# Nanobody variants against bacterial ribosome hibernation promoting factor

The target was bacterial ribosome hibernation promoting factor: MNIHIQARSFALTDSLREYIERRLRFALGWADDRLRQISVRLSDENGPRGGEDKRCRIQITLRGAPSVVIDDTEADLYVAIDRAADRAGRSVARRLERQRDYRQGPSPATTPADPITLSLR

The starting nanobody, numbered sequentially along its chain, was: EVQLLESGGGEVQPGGSLRLSCAASGFISSDTFLSWYRQAPGKQREWVSTIIGESLTLYAESVKGRFTISRDNAKNTLYLQMSSLRAEDTAVYYCARSRGAGGYPLGDELGVWGQGTLVTVKP

Every structure, and every verdict on whether a mutation strengthened, weakened or preserved binding, was computed rather than measured.

1. The predicted effect of R99→Y, in the binder's CDR3, was strongly detrimental to affinity. The arginine had rested against target D86, though close to the like charge of target R23. With tyrosine, the binder could not be placed reliably, suggesting that the starting design depended on arginine's charge or flexibility.

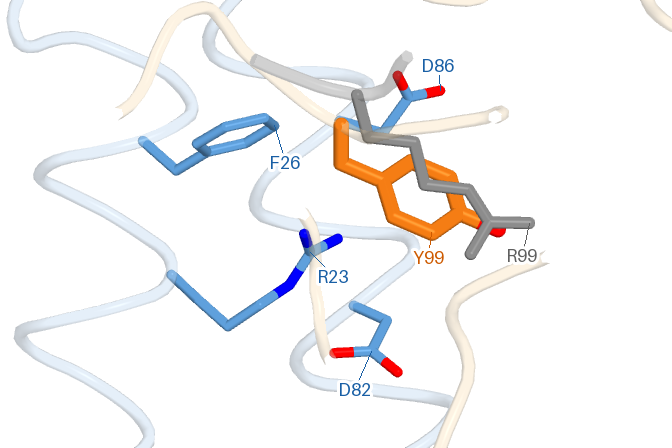
R99→Y, with the old side chain in gray, the new one in orange, and target R23, F26, D82 and D86 in blue. The close-ups each come from a single predicted structure, whose polar contacts are dashed; some don't hold up in repeat predictions, and the text doesn't count them.

2. In the modeled complex, A101→I in CDR3 was a sharply affinity-reducing mutation. Alanine had lain against target W30 while making a backbone-to-backbone hydrogen bond with target F26. The variant had no dependable binding mode, perhaps because a branched side chain kept the backbones apart.

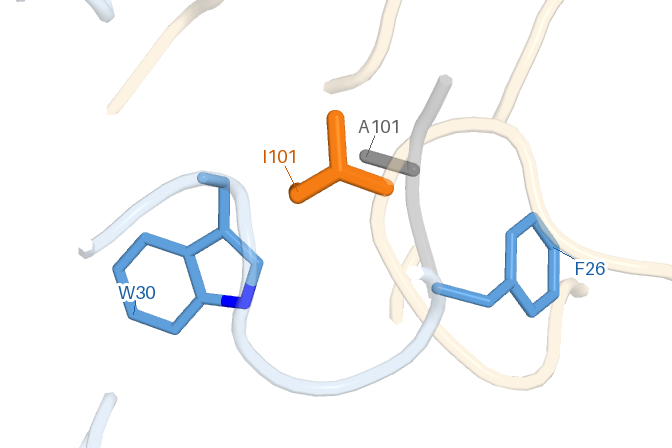
A101→I laid onto the earlier design's pose, with target F26 and W30.

3. Together, D31→K in CDR1 and I52→V in CDR2 were expected to lower affinity greatly. Binder D31 had made no steady contact, whereas I52 had pressed against target W30. The variant's placement was uncertain, and either the charge reversal or the shorter hydrophobic side chain could have been responsible.

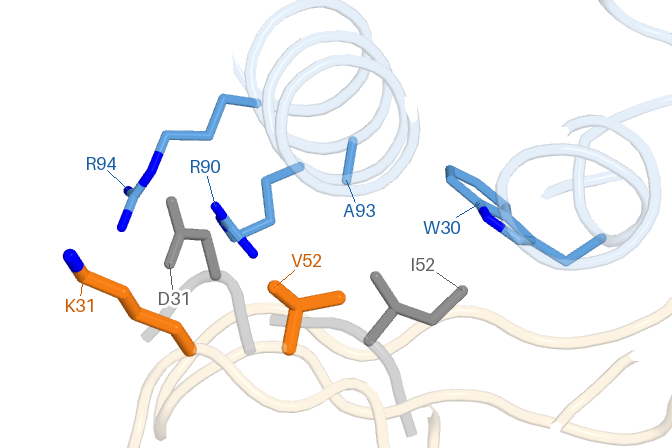
D31→K and I52→V, with target W30, R90, A93 and R94.

4. For F33→Y in CDR1, the prediction was badly impaired binding. The phenylalanine had sat against target W30 and G89, and adding a hydroxyl left no convincing complex. A ring lying against glycine comes close to the backbone, so there may have been little room for a polar group.

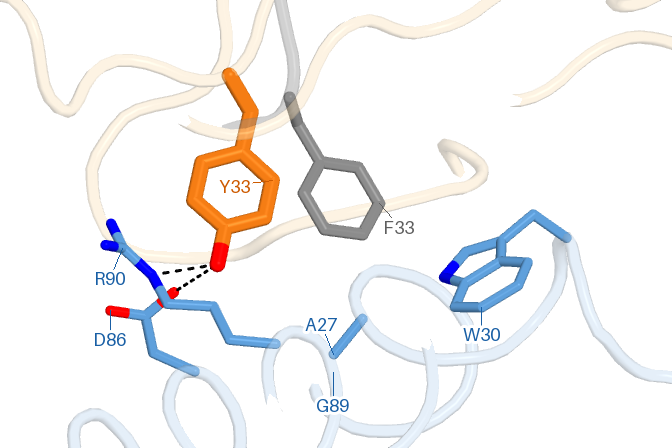
F33→Y, with target A27, W30, D86, G89 and R90.

5. This round modeled G103→P in CDR3, which appeared to enhance binding. Glycine had no steady contact, while proline grazed target F26. The binder shifted: its L110 met target F26, its S55 hydrogen-bonded to target R100, and its E109 replaced D108 as the like charge near target D82. Proline restricts the backbone and may have steadied the loop. This variant became the template, the design on which further mutations were made.

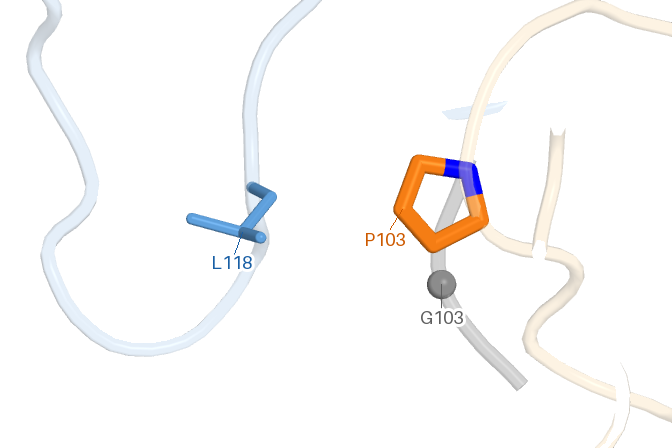
G103→P, with target L118.

6. The computed effect of F33→H in CDR1 was severely detrimental to affinity. In the template, phenylalanine contacted target W30, G89 and R90, but histidine gave no trustworthy arrangement. Its smaller, more polar ring was probably a poor match for that surface.

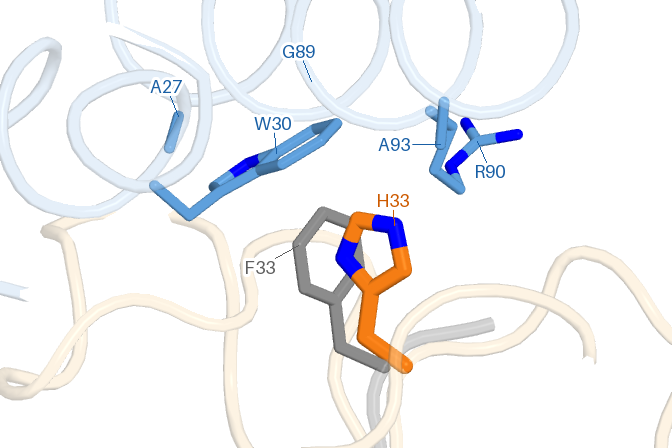
F33→H laid onto the template's pose, with target A27, W30, G89, R90 and A93.

7. A101→L in CDR3 was predicted to be a strongly affinity-reducing change. Alanine's fit against target W30 and its backbone bond to target F26 gave way to an uncertain complex. Leucine branches farther from the backbone than isoleucine, so size looked like the shared problem.

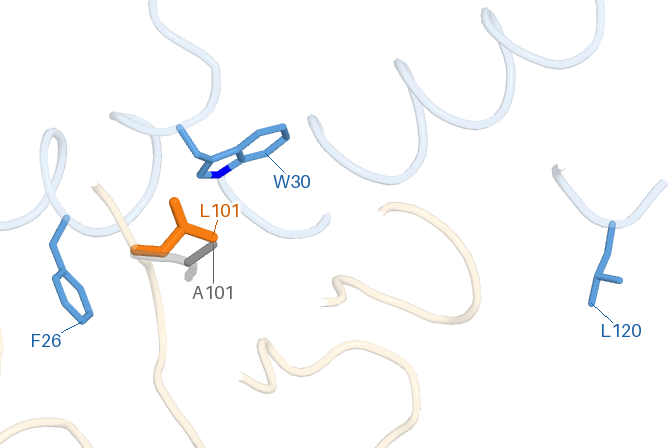
A101→L, with target F26, W30 and L120.

8. F33→Y, now tried with P103 in the binder, was expected to lower affinity steeply. Where phenylalanine had nestled among target W30, G89 and R90, tyrosine again left the binder without a reliable position. The altered CDR3 apparently did nothing to accommodate the hydroxyl.

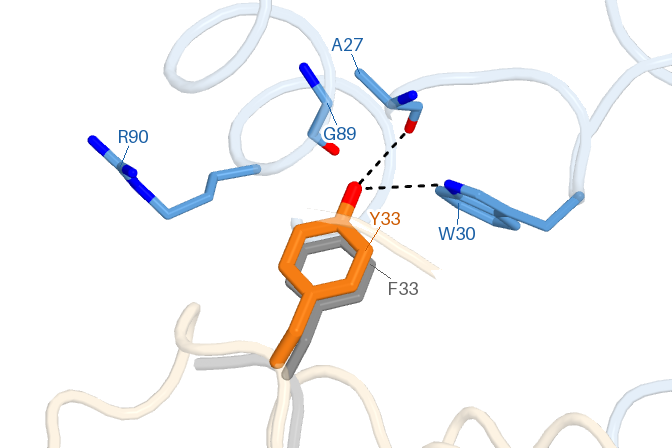
F33→Y, with target A27, W30, G89 and R90.

9. For L56→I in CDR2, the model returned improved binding. Leucine had leaned on target W30, and isoleucine reached target A93 and E97 as well. Binder S55 lost its hydrogen bond to target R100, while binder E109 moved away from the like charge of target D82. A better-fitting shape, less repulsion or both could explain the gain. The mutation joined the template.

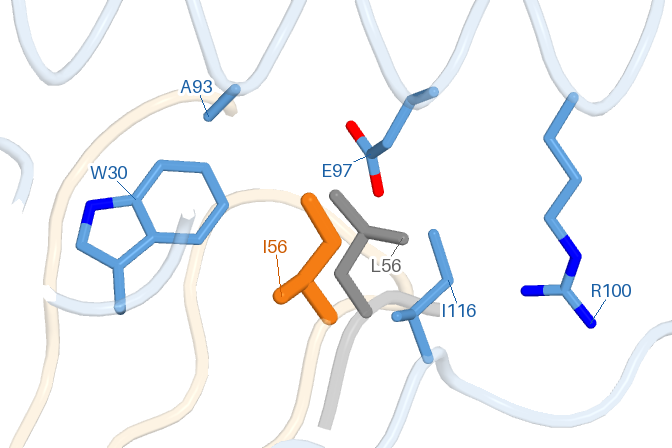
L56→I, with target W30, A93, E97, R100 and I116.

10. The predicted effect of I52→T with I56→T, both in CDR2, was highly detrimental to affinity. Both isoleucines had rested on target W30, and the variant could not be positioned with confidence. Smaller, polar threonines probably covered the tryptophan poorly, though neither mutation was tested alone.

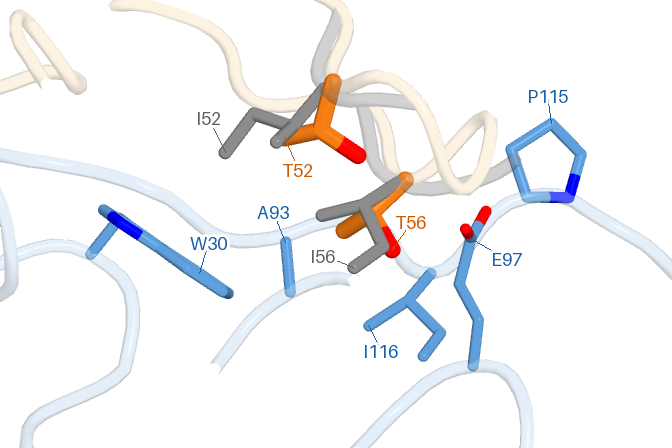
I52→T and I56→T laid onto the template's pose, with target W30, A93, E97, P115 and I116.

11. Modeled on the current template, R99→Y in CDR3 was a roughly affinity-neutral change. Here arginine had only brushed target R23, F26, A27 and D86. Tyrosine settled against D86, and in the shifted complex binder R97 formed a salt bridge with that aspartate while nearing the like charge of target R90. R97 may have compensated for the lost charge. The template kept R99, but the contrast with round 1 showed how much a mutation can depend on its background.

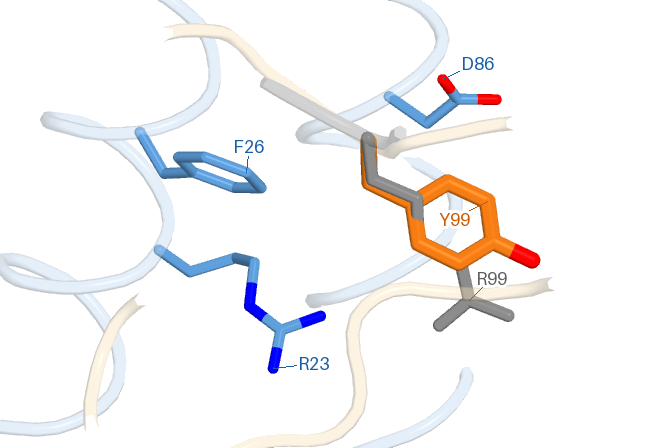
R99→Y, with target R23, F26 and D86.

12. G102→H in CDR3 was expected to lower affinity substantially. Glycine had lightly touched target F26 and L120. Histidine made fuller contact with F26, but the binder moved, gaining a hydrogen bond from its S55 to target R100 and losing the salt bridge from its D31 to target R90. That trade seemed to cost more than it returned.

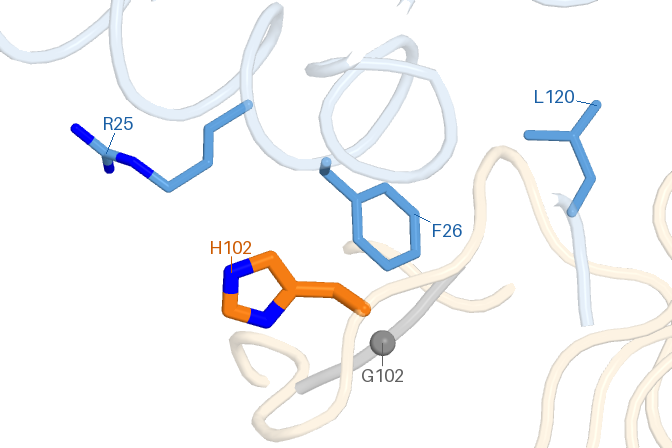
G102→H, with target R25, F26 and L120.

13. The prediction for A101→Y in CDR3 was greatly impaired binding. No credible complex replaced the one in which alanine met target W30 and bonded to the backbone of target F26. As with isoleucine and leucine, the likeliest cause was lack of space.

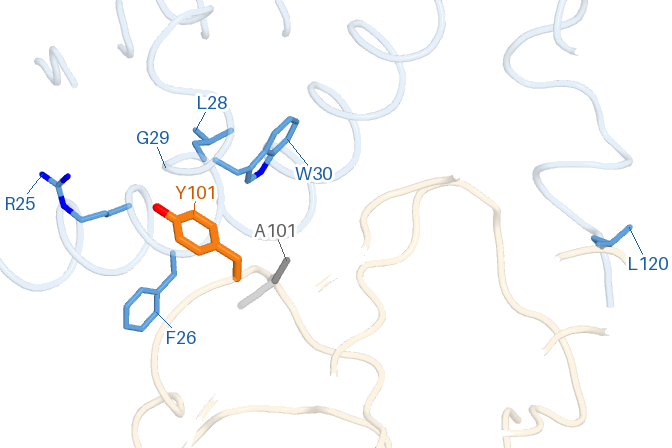
A101→Y, with target R25, F26, L28, G29, W30 and L120.

14. This round modeled L58→F with Y59→Q in CDR2, and the pair appeared to impair binding severely. Binder L58 had lain against target W30 and L118, while Y59 skimmed target T117. The variant's placement was unreliable, and the two mutations' contributions could not be separated.

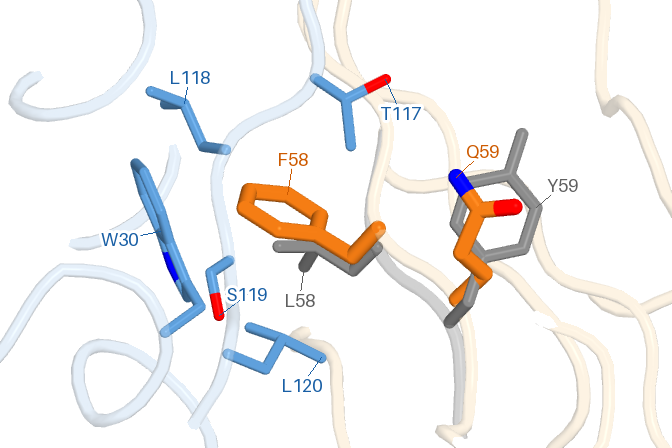
L58→F and Y59→Q, with target W30, T117, L118, S119 and L120.

15. The computed effect of T32→A in CDR1 with Y104→I in CDR3 was beneficial to affinity. Position 32 had no steady contact before or after, and position 104 gained just a light touch on target F26. However, the binder shifted so that its R99 lay against target F26 and formed salt bridges with target D82 and D86. The benefit was therefore probably indirect, and neither mutation could be credited alone. Both entered the template.

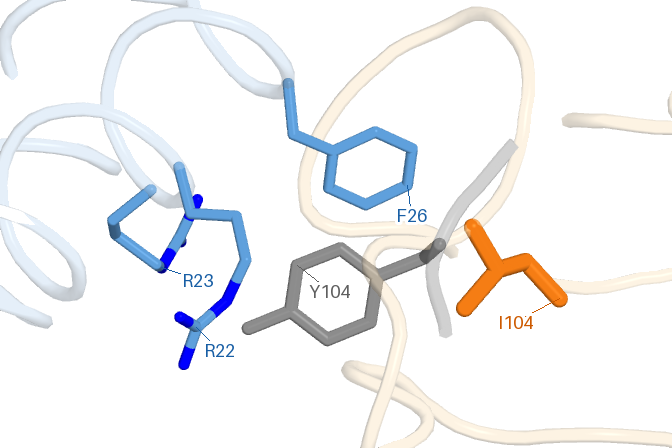
Y104→I, with target R22, R23 and F26.

16. In the predicted complex, G102→E in CDR3 was a heavily affinity-reducing mutation. Glycine had grazed target F26, and glutamate added only a faint contact with target R25. Meanwhile the binder moved, and its R99 lost close contact with target R23 and F26. Taken with the histidine result, this suggested that the loop needed glycine's small size or backbone freedom.

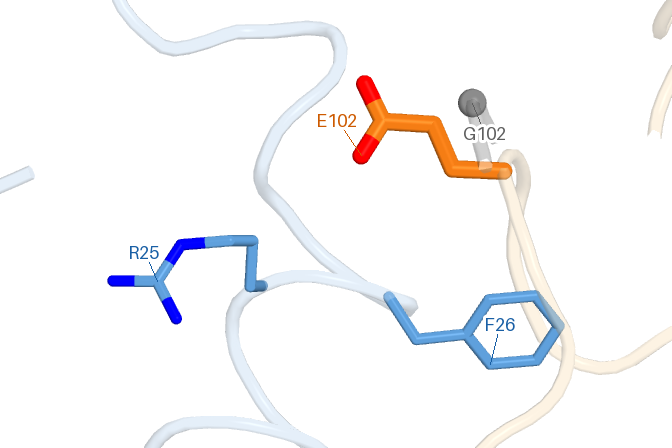
G102→E, with target R25 and F26.

17. G100→L in CDR3 was expected to lower affinity by a wide margin. Glycine had brushed target F26 and A27, whereas leucine sat against target D86. In the shifted complex, binder D31 gained a backbone hydrogen bond with target R90, but binder F33 left target G89 and binder R99 left target R23. The added bulk seemed to dislodge established packing.

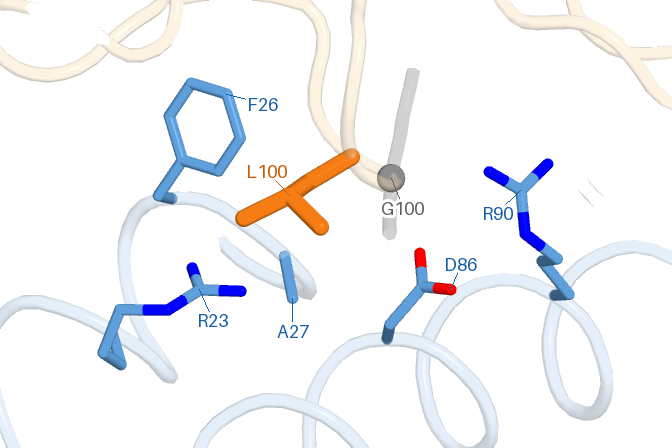
G100→L, with target R23, F26, A27, D86 and R90.

18. For L58→Y in CDR2, the model returned much weaker binding. Leucine had fitted against target W30, and tyrosine produced no dependable complex. A bulky, flat ring may not suit this spot, which would also agree with the phenylalanine-containing variant of round 14.

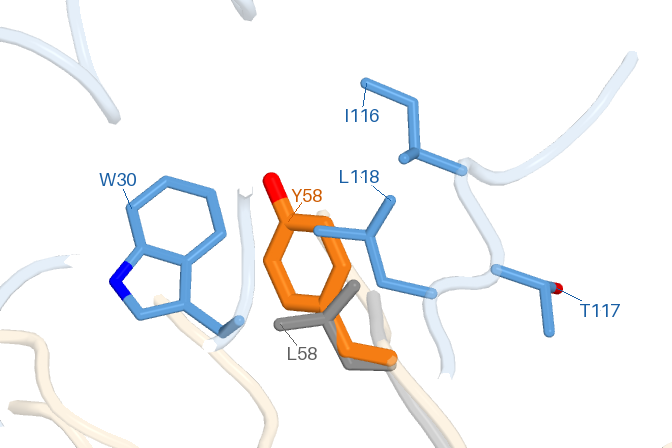
L58→Y, with target W30, I116, T117 and L118.

The best design overall came from round 15. It carried T32→A, L56→I, G103→P and Y104→I, and was predicted to bind far better than the start.

Its sequence was: EVQLLESGGGEVQPGGSLRLSCAASGFISSDAFLSWYRQAPGKQREWVSTIIGESITLYAESVKGRFTISRDNAKNTLYLQMSSLRAEDTAVYYCARSRGAGPIPLGDELGVWGQGTLVTVKP

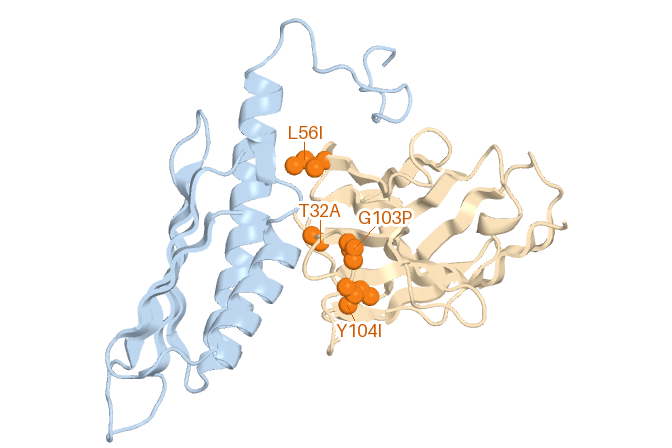
The final complex, with the target in pale blue, the binder in pale orange and the side chains that differ from the start as orange spheres.

Above all, the predictions favored a close, nonpolar fit around target W30 and F26. Binder F33, I52, I56, L58 and A101 surrounded W30, with a plain phenyl ring preferred at 33, aliphatic side chains in CDR2 and a small residue at 101. Binder R99, P105 and L110 covered target F26, whose backbone bonded to that of binder A101. The CDR3 loop fared best with glycines at 100 and 102 and proline at 103.

Polar contacts completed the favored interface: binder R99 paired with target D82 and D86, binder D31 paired with target R90 and R94, and binder E54 and S55 hydrogen-bonded to target E97. The predictions argued against extra bulk at binder positions 100 to 102, polar rings at 33, an aromatic ring at 58, and making 52 and 56 small and polar together.